The target is universal stress protein A, a bacterial protein. The site is a largely helical surface, rich in aromatic and aliphatic side chains, and the binder is a 67-residue minibinder that lays two helices across it. Nothing here has been tested at the bench: structures and effects on binding alike come from a model.

Target sequence: MITIMPETEDNVLAVKATEMLTSEDYEAVFIPQLKQMIAQFGKIRVLFYLDKNFTGWELGAAWDDAVFGLQHRHDFEKVAVVGDQQWVAWATKVGSYFMDGQGATYKLSEFQDAVDWIKQ

Starting binder: QNYYENLSDEELEELAEAFIKILEETIEEAEEARKKGPSKDIENFLNFLYAFLKERKESLKEVRARQ

Backbone model:
Amino acid sequence: MITIMPETEDNVLAVKATEMLTSEDYEAVFIPQLKQMIAQFGKIRVLFYLDKNFTGWELGAAWDDAVFGLQHRHDFEKVAVVGDQQWVAWATKVGSYFMDGQGATYKLSEFQDAVDWIKQ
Amino acid sequence: QNYYENLSDEELEELAEAFIKILEETIEEAEEARKKGPSKDIENFLNFLYAFLKERKESLKEVRARQ
Repeated sequence: MITIMPETEDNVLAVKATEMLTSEDYEAVFIPQLKQMIAQFGKIRVLFYLDKNFTGWELGAAWDDAVFGLQHRHDFEKVAVVGDQQWVAWATKVGSYFMDGQGATYKLSEFQDAVDWIKQ
Repeated sequence: QNYYENLSDEELEELAEAFIKILEETIEEAEEARKKGPSKDIENFLNFLYAFLKERKESLKEVRARQ
């Protein structure tokens, strides 16, 4: 499940991921919101907050993320991933491989640092 | 359903090859980390990576068969 967080403002999209990210989450919520913001602002920034119960992606959703990232690789300025899972750095590397912007990872206890960084 | 622009078969092939490479590299790193001690978190992520890799390789075969 994906939900939009109140830290979302201007060209920064902050989302919370819980349980599993499905193709429906991407198709109905995430990608439409990204496209709208890219159209409005040109270059955008995304913060992913991975809840403690977040377990991963459906494979279709993961591939859609990679393809979208490639097609819009110049439209992402910054991506922050906040999570305590041991694989967060690897997932961030894979998920942002095709994008030109800056990526950073943070622990859940460092959430405000991630918010401060994404808004710089 | 197509929330991004359609890719050509050549673009799909190049994307799949690059992505398979990054998945294989990530699997190697995660396998090395698994040797340092049991972790359900790492095991679940490896299962995801292996499934993802398999699906990407099958898709690449389909793209190549169309050419």

Each variant is built on the best design so far, called the template, and compared with it.

In the binder's first helix, A16 only grazes target W63, while F52 in the second rests against target L59, A62 and W63. Does the A16->Y + F52->V variant lose affinity for the target? Yes, the predicted loss is large. Y16 reaches W63, but V52 keeps only L59. Valine probably leaves a hollow where the ring was, although the bulky tyrosine may share the blame.

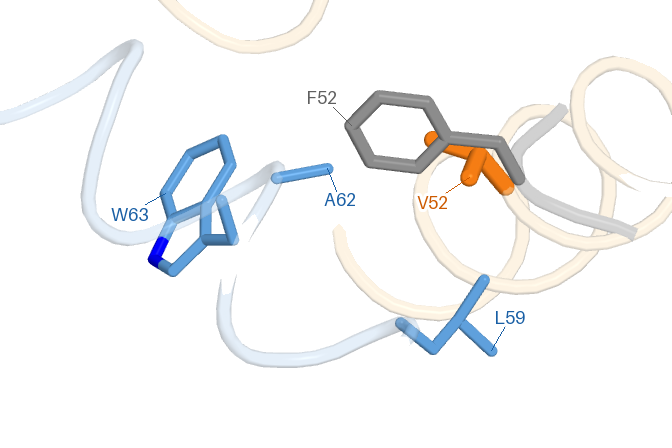
F52->V beside target L59, A62 and W63, with the old side chain gray, the new one orange and target residues blue. Dashes in these pictures mark polar contacts in a single prediction; the text follows the consensus of the predictions, so the two can differ.

Binder F19, in the first helix, sits among target W63, A66, V94 and F98. Does the F19->V variant bind less well than the template? Yes, it is predicted to bind less well. V19 touches only F98, and binder D41 loses its hydrogen bond to target W87. Valine is hydrophobic, but it seems too short to span this patch.

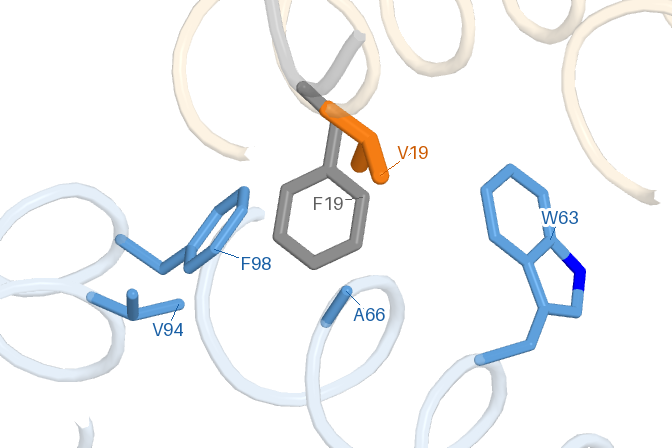
F19->V with target W63, A66, V94 and F98.

Binder E5, in the opening loop, makes a backbone hydrogen bond to target Q71, and F48 in the second helix lies against target W57, L59 and A62. Good or bad for binding: E5->Q + F48->L? Very bad, by prediction. The model cannot place this binder reliably, so there are no new contacts to read. Since glutamine offers the same backbone as glutamate, the missing ring at 48 is the likelier cause.

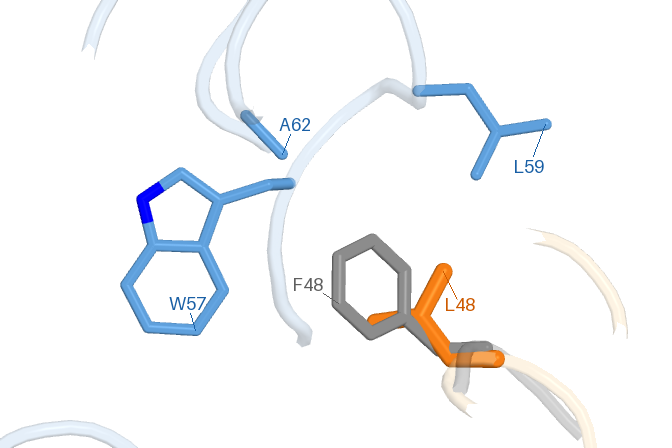
F48->L with target W57, L59 and A62.

Binder F19 and F52 both touch target W63, with F19 also meeting A66, V94 and F98, and F52 meeting L59 and A62. What's the predicted effect of F19->L + F52->W on binding? Positive. L19 keeps all of those neighbors except V94, which W52 picks up while retaining L59 and A62. Binder L12 also gains contact with W63. The smaller leucine may leave room for the larger indole, but neither swap can be credited alone. This pair enters the template.

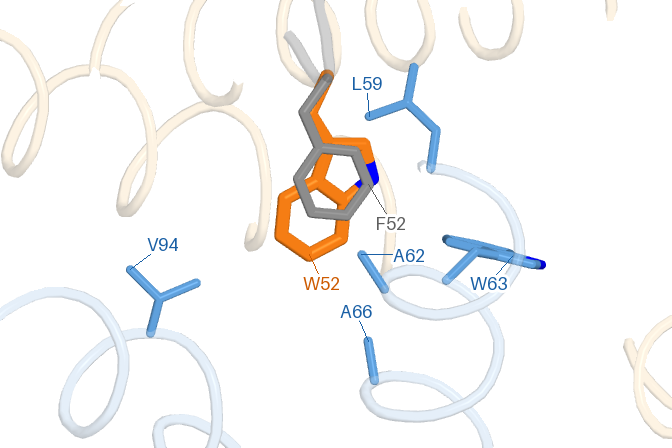
F52->W with target L59, A62, W63, A66 and V94.

Binder S39, in the loop between the helices, hydrogen-bonds to target Q86, and E55 in the second helix leans on target L59. After S39->V + E55->R, how well is this binder expected to bind? Probably less well than before. V39 still meets Q86 but has no hydroxyl to bond with, and R55 moves to target W63. The whole binder shifts, and its Y3, L7 and L12 each give up a hydrophobic contact. Either the lost hydrogen bond or the reversed charge could be responsible.

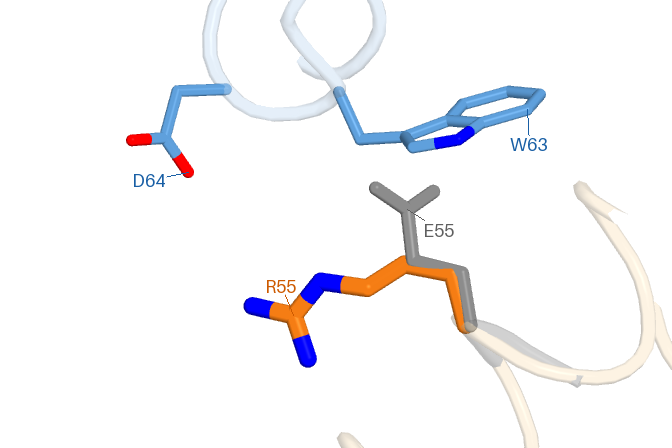
E55->R near target W63 and D64, with the old binder laid onto the new pose.

Binder T26, in the first helix, lies against target W90 and V94. Is the T26->V variant a poorer binder than the template? No, it is predicted to be a better one. V26 touches the same two residues. Valine has nearly the shape of threonine, with a methyl in place of the hydroxyl, so the gain probably comes from removing a polar group from a greasy spot. V26 is carried forward.

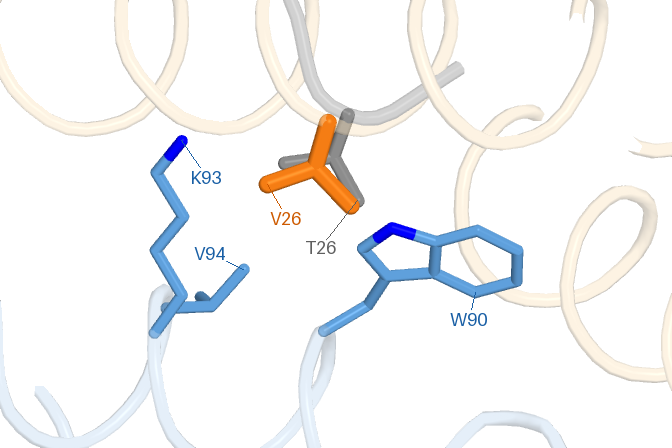
T26->V with target W90, K93 and V94.

Binder Y4, in the opening loop, has no consistent contact with the target in the current template. Does the Y4->F variant lose affinity? No, predicted affinity is about the same. Without the hydroxyl, the ring settles against target I31, D64 and V67. The contacts do not explain why this brings no gain, and the template keeps Y4.

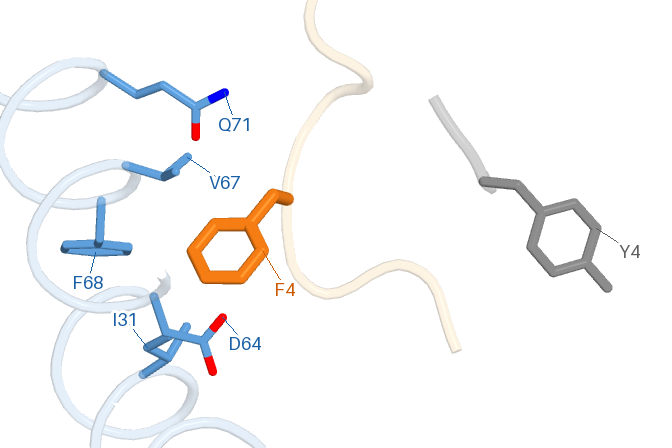
Y4->F with target I31, D64, V67, F68 and Q71, the old binder laid onto the new pose.

Binder L7, in the same loop, touches target W63, V67 and Q71. Early in the second helix, D41 touches target Q85 and Q86 and hydrogen-bonds to W87 and the backbone of Q86. Does the L7->F + D41->E variant bind less well than the template? Yes, less well, according to the model. F7 trades W63 for target L70. E41 holds on to Q86 but loses Q85 and the bond to W87. Glutamate keeps the charge, yet its extra carbon may spoil the hydrogen-bond geometry, and the larger ring at 7 could also contribute.

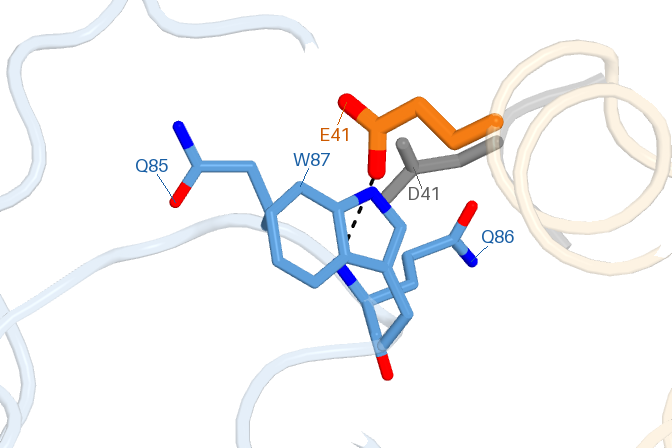
D41->E with target Q85, Q86 and W87.

Late in the first helix, binder A33 touches target W90, while F45 in the second nestles against target W87, W90 and A91. Good or bad for binding: A33->V + F45->M? Bad, and by a wide predicted margin. V33 meets target Q86 instead of W90. M45 keeps both tryptophans and adds Q86 but loses A91, and binder V26 comes away from target V94. A flexible methionine may be a poor substitute for a flat ring here, and valine may crowd a space that suits alanine.

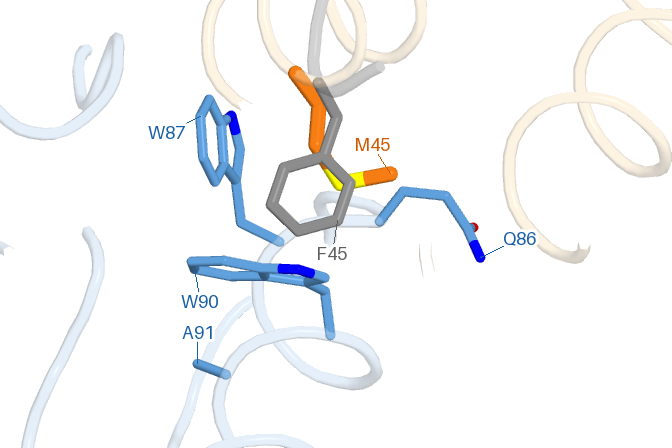
F45->M with target Q86, W87, W90 and A91.

Binder L15, in the first helix, contacts target W63, V67, L70 and F98, and R56 in the second lies along W63. What's the computed effect of L15->V + R56->A? Positive. V15 gives up only F98, and A56 still touches W63. Binder Y3 gains backbone hydrogen bonds to target E27 and D64. Less bulk around W63 may let the binder's opening loop seat more closely, though the two swaps cannot be told apart. Both join the template.

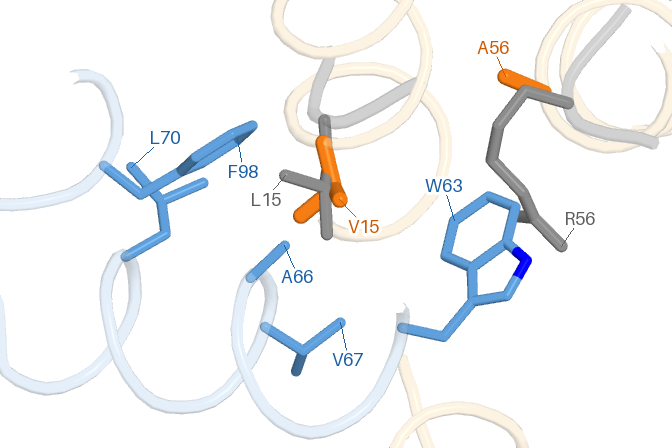
L15->V + R56->A with target W63, A66, V67, L70 and F98.

Binder A30, in the first helix, faces target W90, which F45 also touches along with W87 and A91. After A30->P + F45->P, how well is this binder predicted to bind? Probably less well than before. P30 stays on W90, and P45 keeps the tryptophans but loses A91. Binder Y3 also lets go of target D64. Proline lacks the amide hydrogen that a helix uses, so backbone strain may add to the cost of removing the ring.

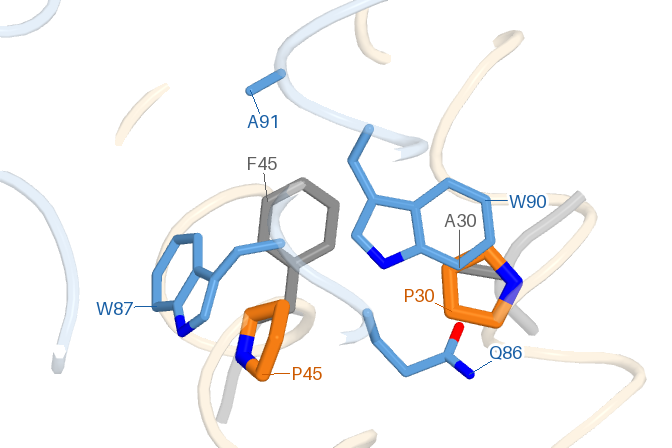
A30->P + F45->P with target Q86, W87, W90 and A91.

Binder E14, early in the first helix, rests on target L70. Is the E14->P variant a poorer binder than the template? No, the model makes it about equivalent. P14 hardly reaches L70, and binder V15 exchanges target W63 for A66. The glutamate's contact seems dispensable, and proline may be easier to accommodate toward the start of a helix. The template is unchanged.

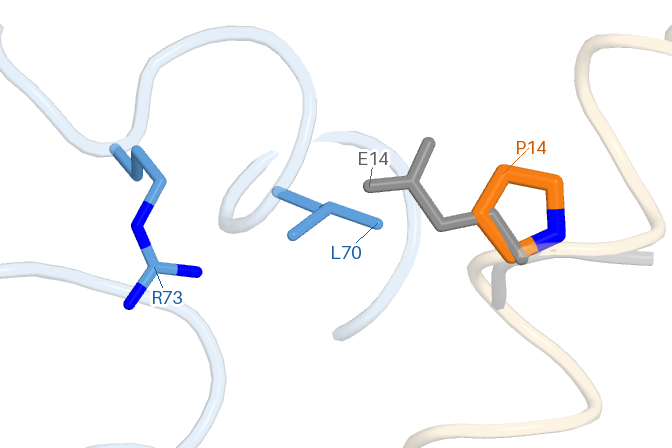
E14->P with target L70 and R73.

Binder V26 now touches target W90, K93 and V94, and W52 spans target L59, A62, W63, A66 and V94. Does the V26->Y + W52->F variant lose affinity? Yes, a loss is predicted. Y26 keeps V94 and reaches target A91, hydrogen-bonding to its backbone, but leaves W90 and K93. F52 falls short of A66 and V94. The new bond apparently cannot make up for a smaller ring at 52, an oversized one at 26, or both.

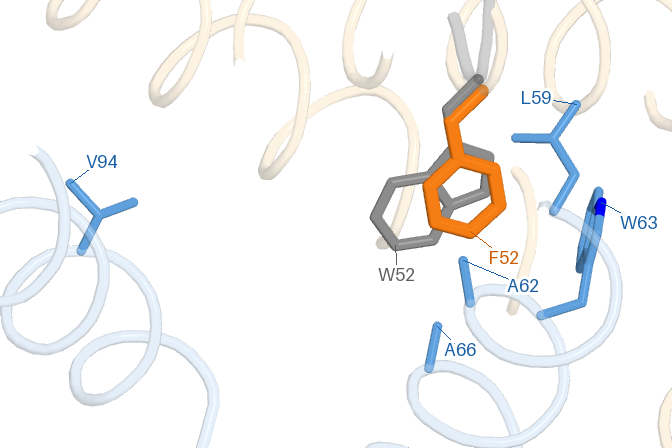
W52->F with target L59, A62, W63, A66 and V94.

In the first helix, binder V15 meets target W63, V67 and L70, and L19 meets W63 and F98. Does the V15->M + L19->F variant bind less well than the template? Yes, far less well in the prediction. M15 has the same neighbors and F19 adds target A66, but binder Y3 loses its backbone bonds to target E27 and D64. Two larger side chains, with W52 already nearby, may overfill the space around W63 and unseat the opening loop.

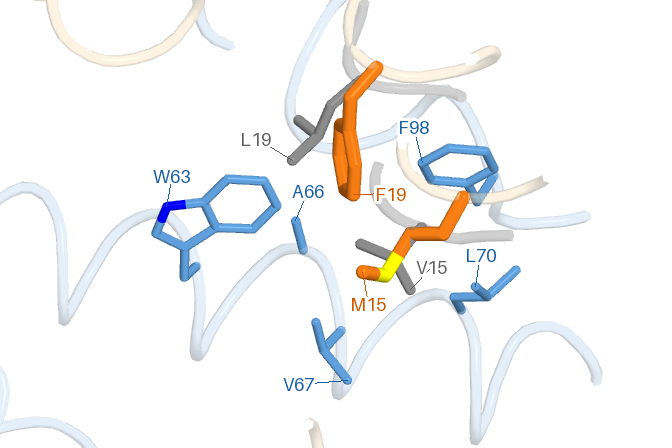
V15->M + L19->F with target W63, A66, V67, L70 and F98.

Along the same helix, binder L12 touches target W63, and I22 lies among target K93, V94, Y97 and F98. Good or bad for binding: L12->K + I22->L? Neither, as far as the model can tell. K12 finds no lasting partner, and L22 keeps just V94 and Y97. Binder Y3 trades hydrogen bonds with target E27 and Q71 for one with K35. Position 12 looks peripheral and leucine may be hydrophobic enough at 22, though opposing effects could cancel. Neither swap is kept.

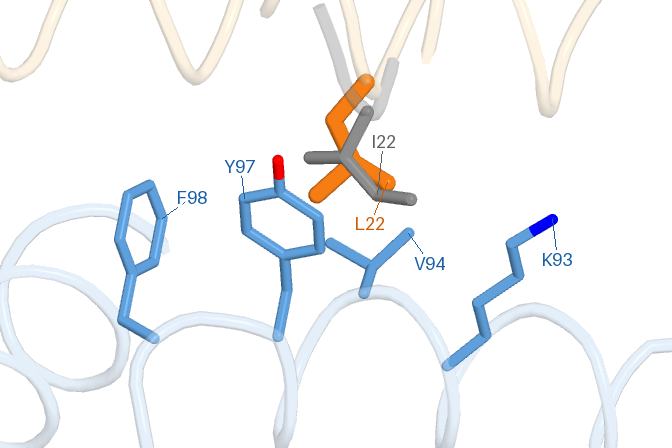
I22->L with target K93, V94, Y97 and F98.

Binder A30 sits against target W90, while A51 in the second helix only brushes target L59. What's the predicted effect of A30->K + A51->S? Negative, and strongly so. K30 leaves W90 and hydrogen-bonds to target Q86, whereas S51 remains at the fringe of L59. Binder I22, L23 and V26 all lose target V94. This suggests that the long, charged lysine displaces the first helix, though serine's part is not isolated.

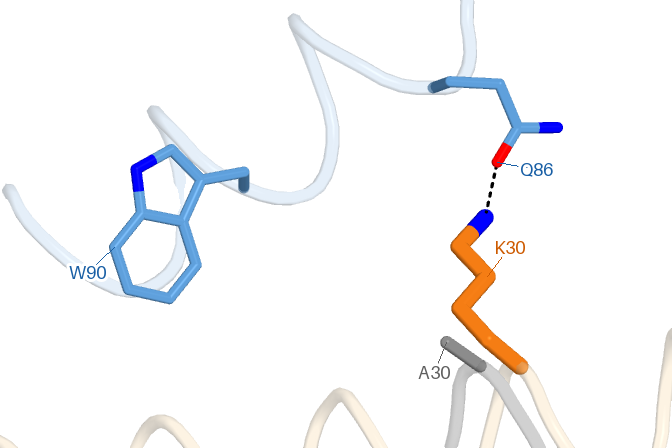
A30->K with target Q86 and W90.

One helical turn apart, binder V26 and A30 share target W90, and V26 also touches K93 and V94. After V26->Y + A30->E, how well is this binder expected to bind? Probably much less well than before. Y26 keeps W90 and K93 but loses V94, as do binder I22 and L23. E30 leaves W90 to bond with target Q86, as the lysine did. The similar pattern with opposite charges hints that position 30 has no room for a long polar side chain, although tyrosine may add to the crowding.

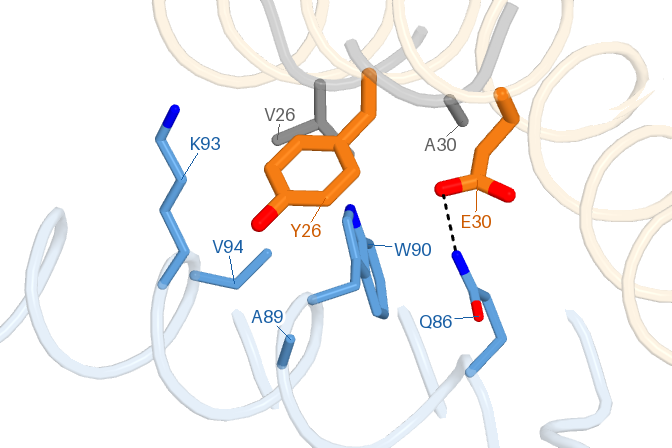
V26->Y + A30->E with target Q86, A89, W90, K93 and V94.

The best design overall carries L15->V + F19->L + T26->V + F52->W + R56->A. It is predicted to bind far better than the starting binder, and its modelled interface is a confident one.

Final binder: QNYYENLSDEELEEVAEALIKILEEVIEEAEEARKKGPSKDIENFLNFLYAWLKEAKESLKEVRARQ

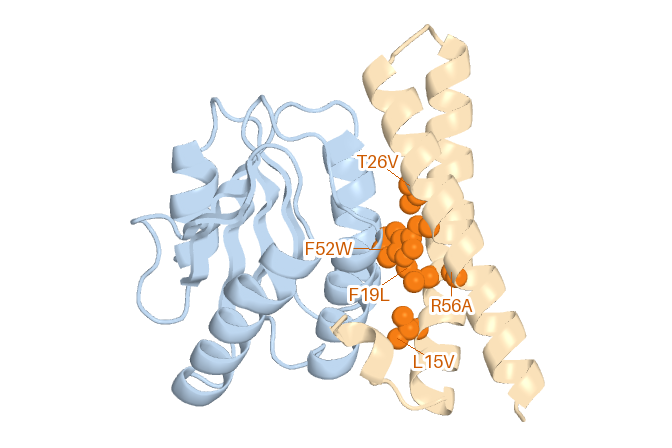
The whole final complex, with the target pale blue, the binder pale orange and the side chains that differ from the start as orange spheres.

For this target, the predictions favor hydrophobic side chains of well-matched size around two of its tryptophans, W63 and W90. Near W63, they favor a large ring at binder position 52, with tryptophan reaching from target L59 to V94, alongside valine at 15, leucine at 19 and alanine at 56. Near W90, they favor valine over threonine at binder 26, alanines at 30 and 33, and phenylalanine at 45. Binder F48 is worth keeping against target W57, L59 and A62, as is an aliphatic residue at 22 against V94 and Y97.

Polar contacts frame this core. Binder S39 and D41 hold the target's Q86 and W87 region, E25 and E29 form salt bridges with target K93, and the backbone of Y3 bonds to target E27 and D64. Binder positions 4, 12 and 14 appear more forgiving.

The predictions argue against shrinking the rings at binder 45, 48 and 52, cutting 19 down to valine, enlarging 15 and 19 together, and placing tyrosine at 26 or a long charged residue at 30. Most of these preferences rest on paired swaps, and only the benefit of T26->V and the cost of F19->V are isolated. A new hydrogen bond is no guarantee of better predicted binding, especially when the hydrophobic fit around it loosens.